# Covering a greasy strand face and its arginine: a nanobody against a DUF3471 domain

The surface in question is one face of a β-sheet plus the loops beside it. Its strands offer the target's Val17, Ala18, Met21, Phe23, Leu76 and Met83, a mostly apolar patch, with His78 and Arg81 adding polarity and positive charge. Nearby loops contribute Lys20 and the stretch from Ala36 to Gln39. The target is a DUF3471 domain-containing protein from *Pontibacter aydingkolensis*, and the binder is a nanobody.

All structures and binding outcomes here are computed, not measured, and whether any of these designs really binds is unknown.

Target sequence: MRTNATQLARYAGEYQVAPKMSFIVKVNGSQLFVEAPGQDKFEVFPEAEDKLFVKVAPAQVTFEKDENGQIAKMNLHHGGRAMPAKKIN

Starting nanobody: QVQLVETGGGLVQPGGSLKLSCAASGSSVDDYIMGWYRQAPGKQRELVATMFVDLPLYSEDSVKGRFTISRDNAKNTVYLQMNSLKPEDTAVYYCNARRTKDPDLDYWGQGTQVTVSS

Predicted starting complex, target first:
Amino acid sequence: MRTNATQLARYAGEYQVAPKMSFIVKVNGSQLFVEAPGQDKFEVFPEAEDKLFVKVAPAQVTFEKDENGQIAKMNLHHGGRAMPAKKIN
Amino acid sequence: QVQLVETGGGLVQPGGSLKLSCAASGSSVDDYIMGWYRQAPGKQRELVATMFVDLPLYSEDSVKGRFTISRDNAKNTVYLQMNSLKPEDTAVYYCNARRTKDPDLDYWGQGTQVTVSS
């Protein structure tokens, strides 16, 4: 499934896991990248609506919307656990 | 609900190495973001490194390439391997467990002193 650049841009932002520990989601053309705390950067690829996967690791990213349909949160899924991160800008 | 005990601190010369251990009981370390913090005299406690499950998540710039966080699930223990130690690494090192579903609730060990001095 291909998601257009406008739809990918809605995911962009900073998602806070804990004080001073955030994932940064960035769009570059038709590509989406997740920058982990401490500068590691991973490309993510659409798998379904609001669900993306990492090709180089057994990990997935999901996005959740608030009542107004705006992206409010990201989850990193790895090892049977989920780590939520709240969108802060 | 998780109890943390740090060991492995001590006095070491510059350039030396230490390996800190954080033994956890009461819960699996995989249910938390596990972290090492340090506090030098007169300074605020600062984050050194974190991991989620088996994934290293964060490492402070001044320790990158020198410190490695790791774990042993059979022992429910998280480690901090510290190499190429410098006097500025002198601090009390604390283990922290922060629950991902309730990030306001975290648990601390008692701390272990690391002193780097010639």
């Amino acid at each position: 499934m291909r998601t257009n650049a406008t739809q990918l841009a809605r995911y962009a932002g900073e998602y806070q896991v804990a004080p001073k520990m955030s994932f940064i989601v960035k769009v570059n053309g038709s590509q989406l990248f997740v920058e982990a705390p401490g500068q590691d950067k991973f490309e993510v690829f659409p798998e379904a609506e609001d669900k993306l996967f990492v090709k180089v690791a057994p990990a997935q990213v999901t996005f959740e919307k608030d009542e107004n349909g705006q992206i409010a949160k990201m989850n990193l899924h790895h090892g049977g656990r989920a780590m939520p991160a709240k969108k802060i800008n | 609900q998780v109890q943390l005990v740090e060991t492995g601190g001590g006095l070491v010369q510059p350039g030396g190495s230490l390996k800190l251990s954080c033994a956890a009981s009461g819960s699996s370390v995989d249910d938390y973001i596990m972290g090492w913090y340090r506090q030098a005299p007169g300074k605020q406690r600062e984050l050194v490194a974190t991991m989620f499950v088996d994934l290293p998540l964060y490492s402070e710039d001044s320790v990158k390439g020198r410190f490695t966080i790791s774990r042993d699930n059979a022992k429910n223990t998280v480690y901090l391997q510290m190499n190429s130690l410098k006097p500025e690494d002198t601090a009390v090192y604390y283990c922290n467990a922060r629950r991902t579903k309730d990030p306001d609730l975290d648990y601390w060990g008692q701390g272990t002193q690391v002193t780097v001095s010639s």

Numbering runs sequentially along each chain, so nanobody positions may differ from standard antibody schemes. In the starting model, CDR2 did much of the work: the binder's Phe52 lay against the target's Arg81, Ala82 and Met83, and Leu57 against Phe23 and Met83. From CDR1, Asp31 formed a salt bridge with the target's Arg81. Each variant below is compared with the reference, meaning the best design so far.

## 1. Tyrosine 58 to phenylalanine

This CDR2 edit was computed to be favorable, and the variant became the reference. The binder's Tyr58 had touched only the target's Pro37. Phe58 reached Val17, Met21, Ser22, Phe23 and Ala36 as well, and the backbone of the neighboring Ser59 gained a hydrogen bond with the backbone of Pro37. A likely reason is that a ring without a hydroxyl suits this largely apolar pocket better.

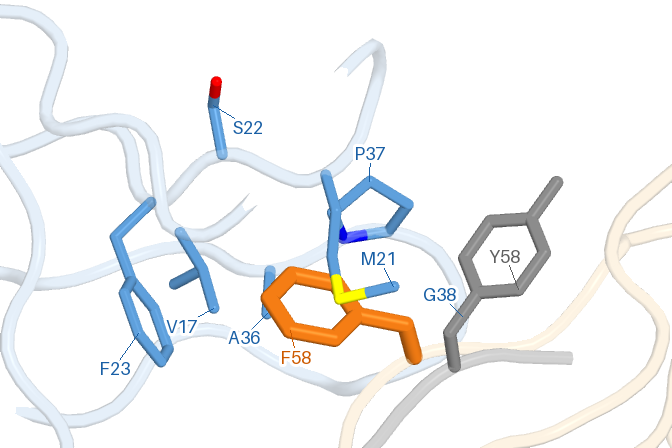
Close-up of tyrosine 58 to phenylalanine, old side chain gray and new one orange, with the target's Val17, Met21, Ser22, Phe23, Ala36, Pro37 and Gly38 in blue. The close-ups each come from a single predicted structure, whose polar contacts are dashed; the text goes by what most predictions agree on, which may be fewer bonds.

## 2. Serine 28 to asparagine, phenylalanine 52 to tryptophan, threonine 100 to alanine

The calculation favored this trio, which was carried forward as the new reference. In CDR2, Trp52 kept Phe52's contacts with the target's His78, Arg81, Ala82 and Met83 and added Leu76. In CDR3, Ala100 made only light contact where Thr100 had rested on Met83. Residue 28, in CDR1, had no steady contact before or after. The larger aromatic surface of Trp52 may have helped, but the edits came together and the gain can't be assigned to one of them.

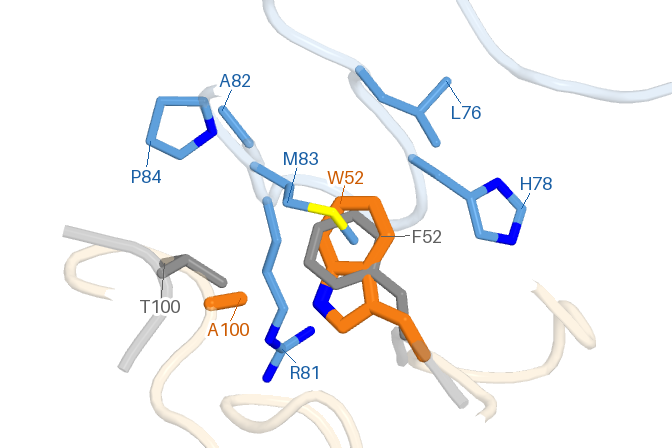
Close-up of phenylalanine 52 to tryptophan and threonine 100 to alanine, with the target's Leu76, His78, Arg81, Ala82, Met83 and Pro84.

## 3. Threonine 50 to tryptophan, leucine 55 to tyrosine, proline 56 to phenylalanine

This variant was predicted to bind much more weakly, so the reference stayed. All three CDR2 edits gained contacts: Trp50 with the target's Met21 and Phe23, Tyr55 with Ala57, Pro58 and His78, and Phe56 with Phe23, Phe42, Ala59 and Leu76. Meanwhile the binder's Asp54 lost its hydrogen bond to His78, and Leu57 lost Phe23 and Met83. Perhaps the added bulk displaced those neighbors; the trial can't say which edit did the harm.

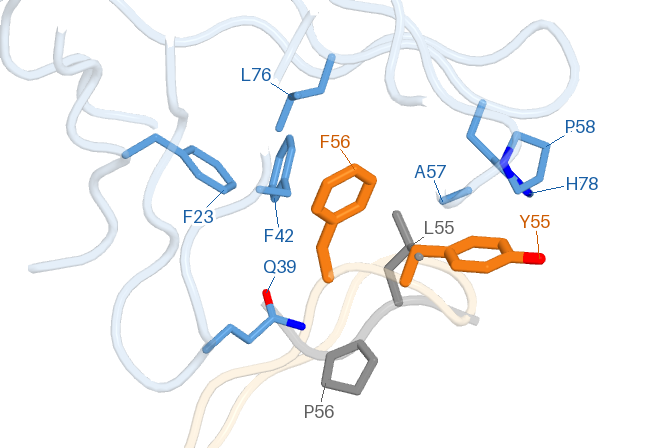
Close-up of leucine 55 to tyrosine and proline 56 to phenylalanine, with the target's Phe23, Gln39, Phe42, Ala57, Pro58, Leu76 and His78.

## 4. Isoleucine 33 to valine, leucine 55 to phenylalanine, serine 59 to phenylalanine

The calculation strongly disfavored this combination, and the reference was kept. Val33, in CDR1, touched the target's Met21 and Met83 only lightly, where Ile33 had been firmly against Met83. Phe55 still met His78. Phe59 kept the backbone pairing with Pro37 but lost the Ser59 side chain's hydrogen bond to the backbone of Gly38, lying against Gly38 and Gln39 instead. Losing that polar contact may have contributed, though the edits can't be separated.

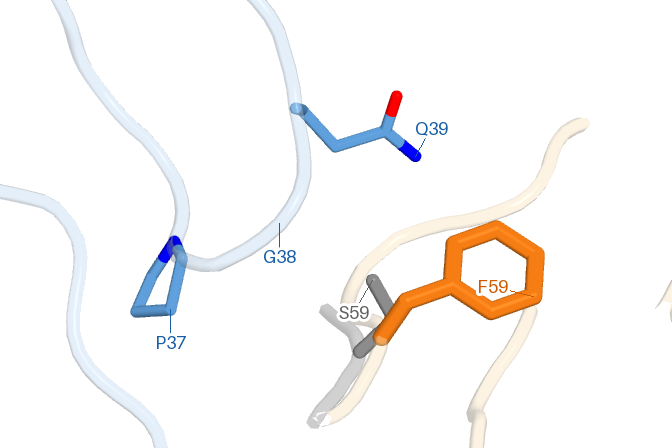
Close-up of serine 59 to phenylalanine, with the target's Pro37, Gly38 and Gln39.

## 5. Leucine 55 to phenylalanine, leucine 57 to valine, phenylalanine 58 to tyrosine

Computed binding was far less favorable for this CDR2 variant, and the reference held. Phe55 exchanged the target's His78 for Phe42 and Leu76. Val57 made only glancing contacts where Leu57 had sat firmly against Phe23 and Met83, and Tyr58 kept Pro37 alone out of Phe58's wider set. The shared pattern was lost apolar contact at 57 and 58, which plausibly accounts for part of the drop.

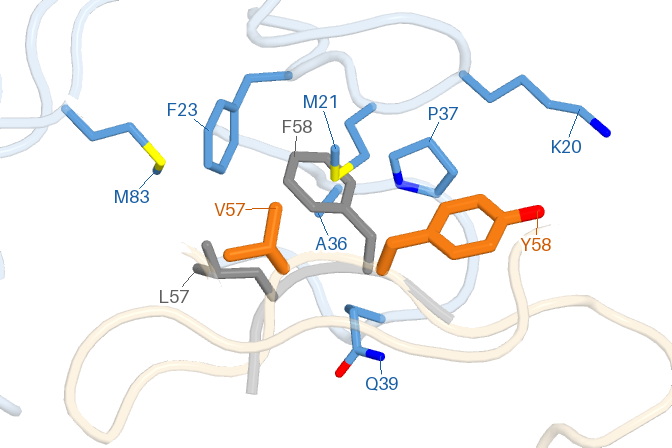
Close-up of phenylalanine 58 to tyrosine and leucine 57 to valine, with the target's Lys20, Met21, Phe23, Ala36, Pro37, Gln39 and Met83.

## 6. Leucine 55 to tyrosine

On its own, this CDR2 edit was computed to be very unfavorable, leaving the reference in place. Leu55 had rested on the target's His78; Tyr55 only grazed Phe42, Leu76 and His78. Nearby, Phe58 lost its contact with Phe23, and the binder's framework Leu47 lost Met21. The likely problem is that the larger, more polar ring found no firm place in this pose.

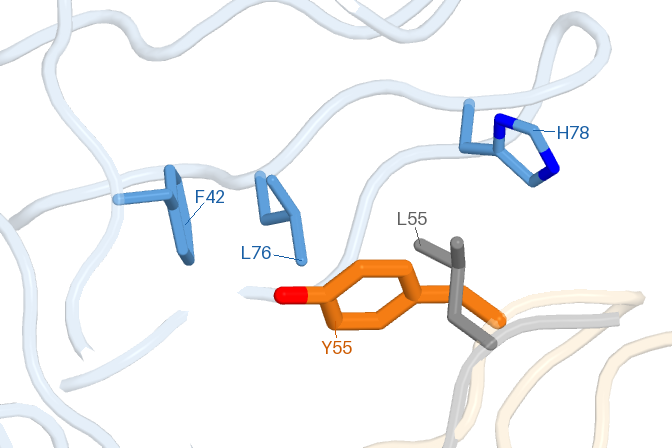
Close-up of leucine 55 to tyrosine, with the target's Phe42, Leu76 and His78.

## 7. Isoleucine 33 to tryptophan, leucine 57 to glutamine, alanine 100 to valine

A much weaker interaction was predicted here, and the reference was unchanged. In the reference, the binder's Ile33 and Leu57 both met the target's Met83, Leu57 also met Phe23, and Ala100 lay lightly near Ala82, Met83 and Pro84. The variant's placement was too uncertain for its contacts to be read. Polar Gln57 would be expected to suit an apolar site poorly, but the trial doesn't isolate it.

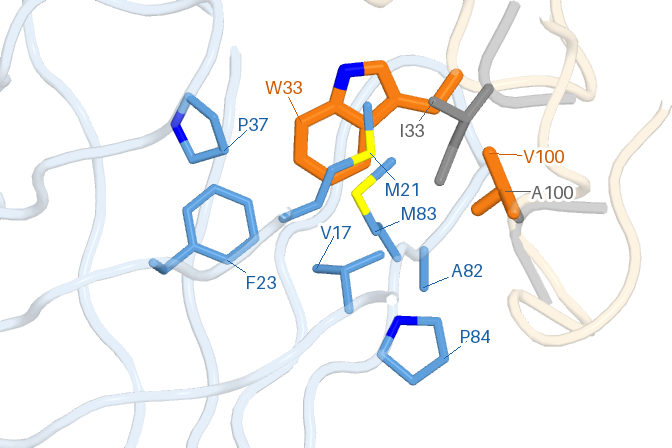
Close-up of isoleucine 33 to tryptophan and alanine 100 to valine, with the target's Val17, Met21, Phe23, Pro37, Ala82, Met83 and Pro84.

## 8. Phenylalanine 58 to tyrosine

This edit, tried alone, was disfavored by the calculation, and the reference remained. Phe58 had covered the target's Met21, Ser22, Phe23, Ala36 and Pro37; Tyr58 had only light contact with Lys20, Met21 and Pro37. Both of Ser59's hydrogen bonds, to Pro37 and Gly38, disappeared too. As in the first comparison, the hydroxyl probably fits this apolar spot less well.

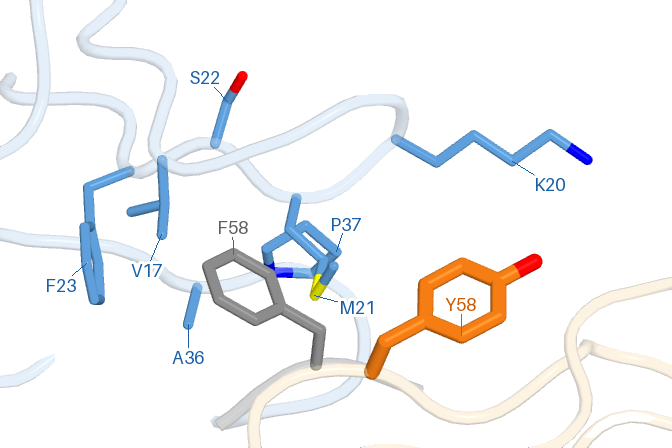
Close-up of phenylalanine 58 to tyrosine, with the target's Val17, Lys20, Met21, Ser22, Phe23, Ala36 and Pro37.

## 9. Tryptophan 52 to aspartate, valine 53 to serine, leucine 57 to tyrosine

The variant was predicted to bind far more weakly than the reference, which stayed. Trp52 had covered the target's Leu76, His78, Arg81, Ala82 and Met83, Val53 had touched His78, and Leu57 had met Phe23 and Met83. No trustworthy placement emerged for the variant, so its new contacts are unknown. Replacing the broad Trp52 with a small charged residue probably sacrificed apolar contact, although three edits share the result.

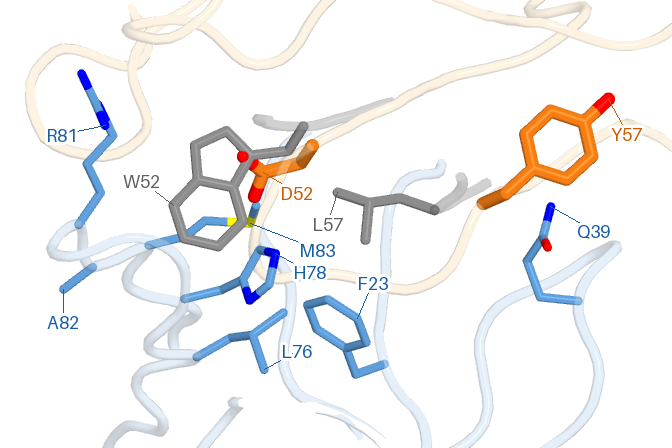
Close-up of tryptophan 52 to aspartate and leucine 57 to tyrosine, the variant laid onto the reference's pose, with the target's Phe23, Gln39, Leu76, His78, Arg81, Ala82 and Met83.

## 10. Serine 59 to valine

This CDR2 edit was computed to be unfavorable, and the reference was retained. Val59 kept the backbone hydrogen bond with the target's Pro37 and lay against Gly38, but the Ser59 side chain's hydrogen bond to the Gly38 backbone was gone. Valine's side chain cannot form hydrogen bonds, which likely explains at least part of the loss.

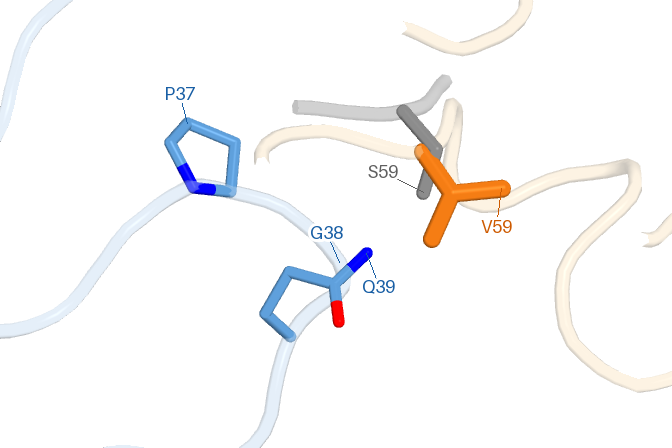
Close-up of serine 59 to valine, with the target's Pro37, Gly38 and Gln39.

## 11. Valine 53 to aspartate

Despite an added salt bridge, this CDR2 variant was predicted to bind more weakly, and the reference stood. Asp53 kept Val53's contact with the target's His78 and paired with Arg81. The binder's Asp31 already served that arginine, so the second negative charge may have been largely redundant. The contacts alone don't explain why the result was worse rather than neutral.

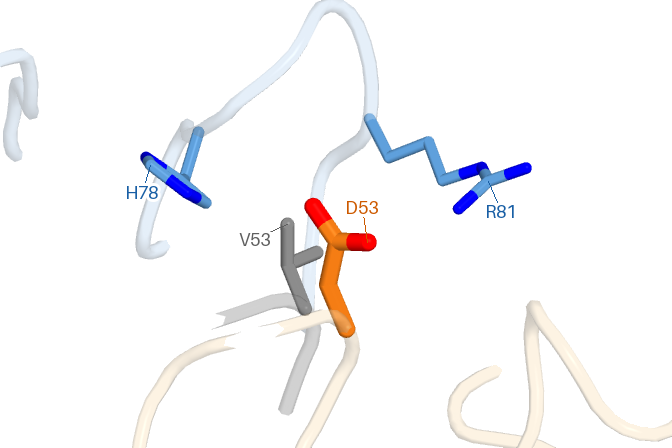
Close-up of valine 53 to aspartate, with the target's His78 and Arg81.

## 12. Tryptophan 52 to phenylalanine, phenylalanine 58 to tyrosine, alanine 100 to threonine

The calculation disfavored this set, and the reference carried on. Phe52 gave up the target's Leu76 and His78 while keeping Arg81, Ala82 and Met83. Tyr58 retained Pro37 and added Gly38 but lost the other contacts of Phe58. Thr100 pressed against Met83, evidently without compensating. Reduced aromatic and apolar coverage is a reasonable explanation for the combined result.

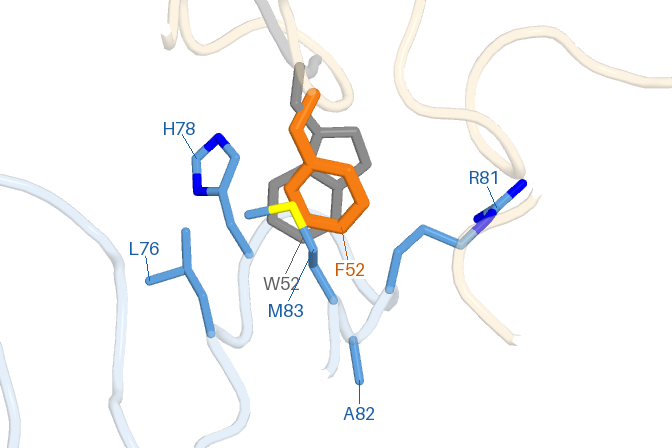
Close-up of tryptophan 52 to phenylalanine, with the target's Leu76, His78, Arg81, Ala82 and Met83.

## 13. Aspartate 31 to tyrosine, proline 56 to glutamine, serine 59 to threonine

Predicted binding fell sharply, so the reference was kept. Tyr31, in CDR1, still touched the target's Arg81 but no longer formed a salt bridge. Gln56 stayed in light contact with Gln39, as Pro56 had. Thr59 exchanged Ser59's hydrogen bonds to Pro37 and Gly38 for one to Gln39, and Phe58 lost Met21, Ser22 and Phe23. Loss of the charge pairing is one plausible cause among several.

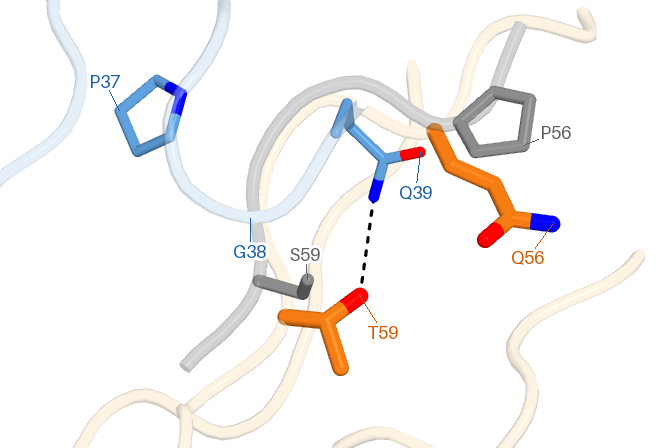
Close-up of serine 59 to threonine and proline 56 to glutamine, with the target's Pro37, Gly38 and Gln39.

## 14. Tryptophan 52 to phenylalanine, phenylalanine 58 to tyrosine, lysine 101 to arginine

This variant was computed to be strongly unfavorable, and the reference survived. Phe52 again lost the target's Leu76 and His78, and Tyr58 was left with Pro37. In CDR3, Arg101 grazed Ala82 and Pro84 just as Lys101 had, with the same positive charge. The drop therefore fits the aromatic edits more readily than the lysine edit, though this trial doesn't separate them.

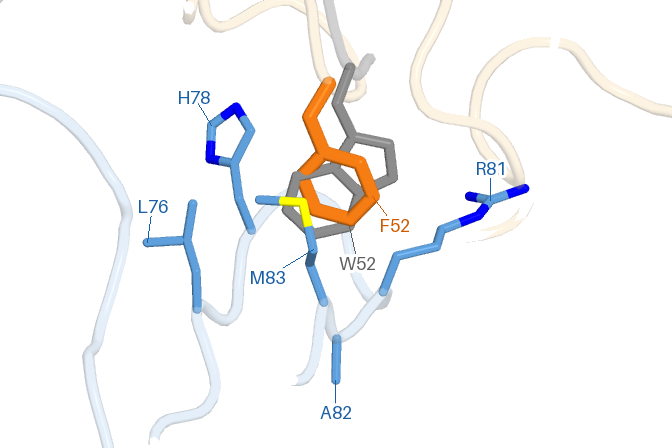
Close-up of tryptophan 52 to phenylalanine, with the target's Leu76, His78, Arg81, Ala82 and Met83.

## 15. Leucine 55 to tyrosine, arginine 99 to aspartate, aspartate 106 to glutamine

The calculation favored this combination, and it became the new reference. Tyr55 now lay against the target's Leu76 and His78 and hydrogen-bonded to His78, unlike the loosely held Tyr55 seen alone. The CDR3 residues 99 and 106 had no steady target contact before or after. Tyrosine's mix of ring and polar group suits this spot once settled, but the contacts don't show why it settled here, or what the other edits contributed.

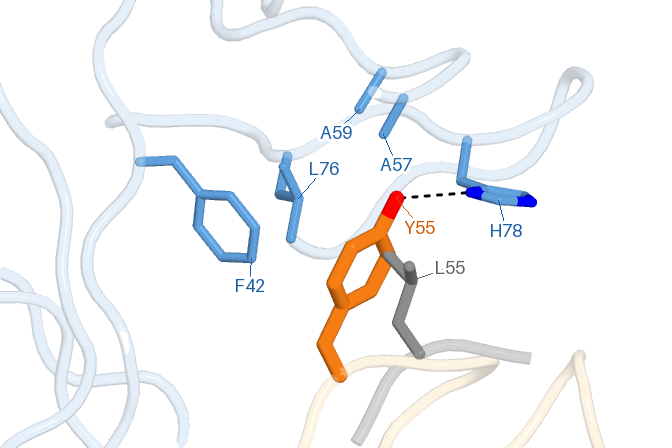
Close-up of leucine 55 to tyrosine, with the target's Phe42, Ala57, Ala59, Leu76 and His78.

## 16. Tryptophan 52 to phenylalanine

Made alone on the new reference, this edit was predicted to weaken binding greatly, so Trp52 stayed. Phe52 lost the target's Leu76 and His78, and the neighboring Tyr55 lost its contact with Leu76 and its hydrogen bond to His78. Asp54 regained a hydrogen bond to His78, which did not rescue the variant. Phenylalanine's smaller aromatic surface is the likely weakness.

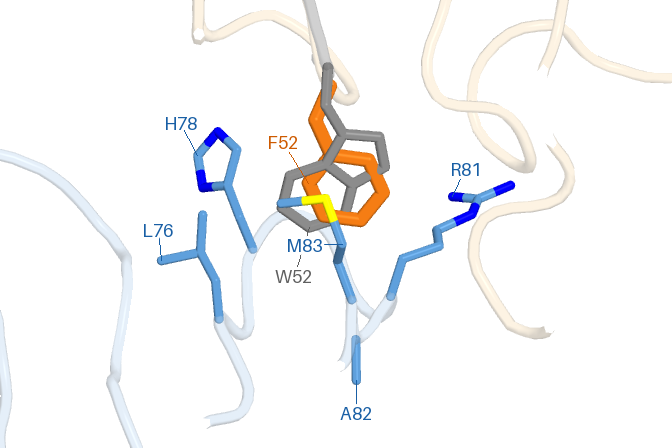
Close-up of tryptophan 52 to phenylalanine, with the target's Leu76, His78, Arg81, Ala82 and Met83.

## 17. Proline 56 to threonine

This CDR2 edit was computed to be unfavorable, and the reference was not replaced. Thr56 stayed against the target's Gln39, as Pro56 had, and its backbone gained a hydrogen bond to that residue. On contacts alone it should have looked at least as good, so they don't explain the outcome.

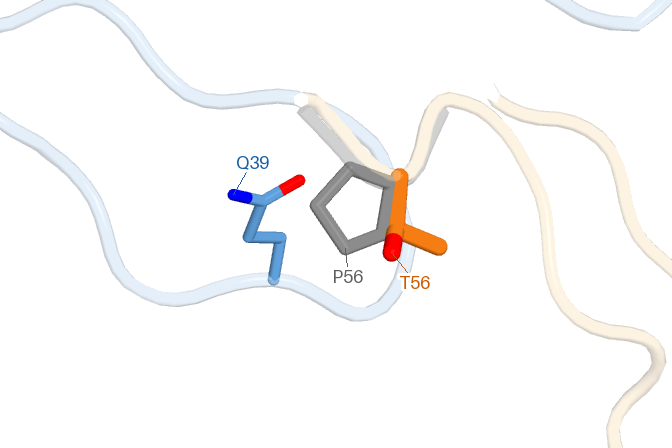
Close-up of proline 56 to threonine, with the target's Gln39.

## The best design and what this target wants

The best design was the variant that introduced Tyr55, Asp99 and Gln106, and it was predicted to bind far more tightly than the starting nanobody.

Best design: QVQLVETGGGLVQPGGSLKLSCAASGSNVDDYIMGWYRQAPGKQRELVATMWVDYPLFSEDSVKGRFTISRDNAKNTVYLQMNSLKPEDTAVYYCNARDAKDPDLQYWGQGTQVTVSS

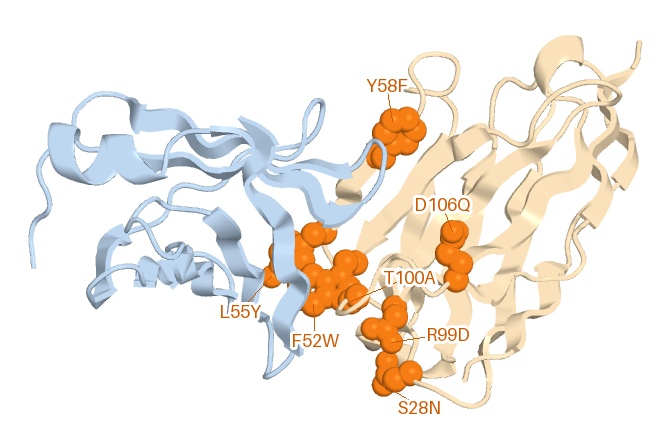
The whole final complex, target pale blue and binder pale orange, with side chains that differ from the start shown as orange spheres.

The predictions favor a broad aromatic at binder position 52, where tryptophan spans the target's Leu76, His78, Arg81, Ala82 and Met83; phenylalanine alone was clearly worse. They favor phenylalanine over tyrosine at 58, although its contacts shifted toward Lys20 in the best design. Leucine at 57 supplies apolar contact with Met21, Phe23 and Met83, and every replacement tried there fared badly, always alongside other edits.

Position 55 depends on context: tyrosine failed alone but featured in the best design, bonded to His78. At 31, an aspartate answers Arg81's positive charge, and its one replacement came in a poor combination. A second aspartate, at 53, did not help, so valine is preferred there. Serine at 59 and proline at 56 also outperformed their tested replacements, the latter for reasons the contacts leave open.

What to avoid, then, is trimming the aromatic surface at 52, adding a hydroxyl at 58, or counting contacts as proof of improvement: several variants gained them and were still predicted to bind more weakly.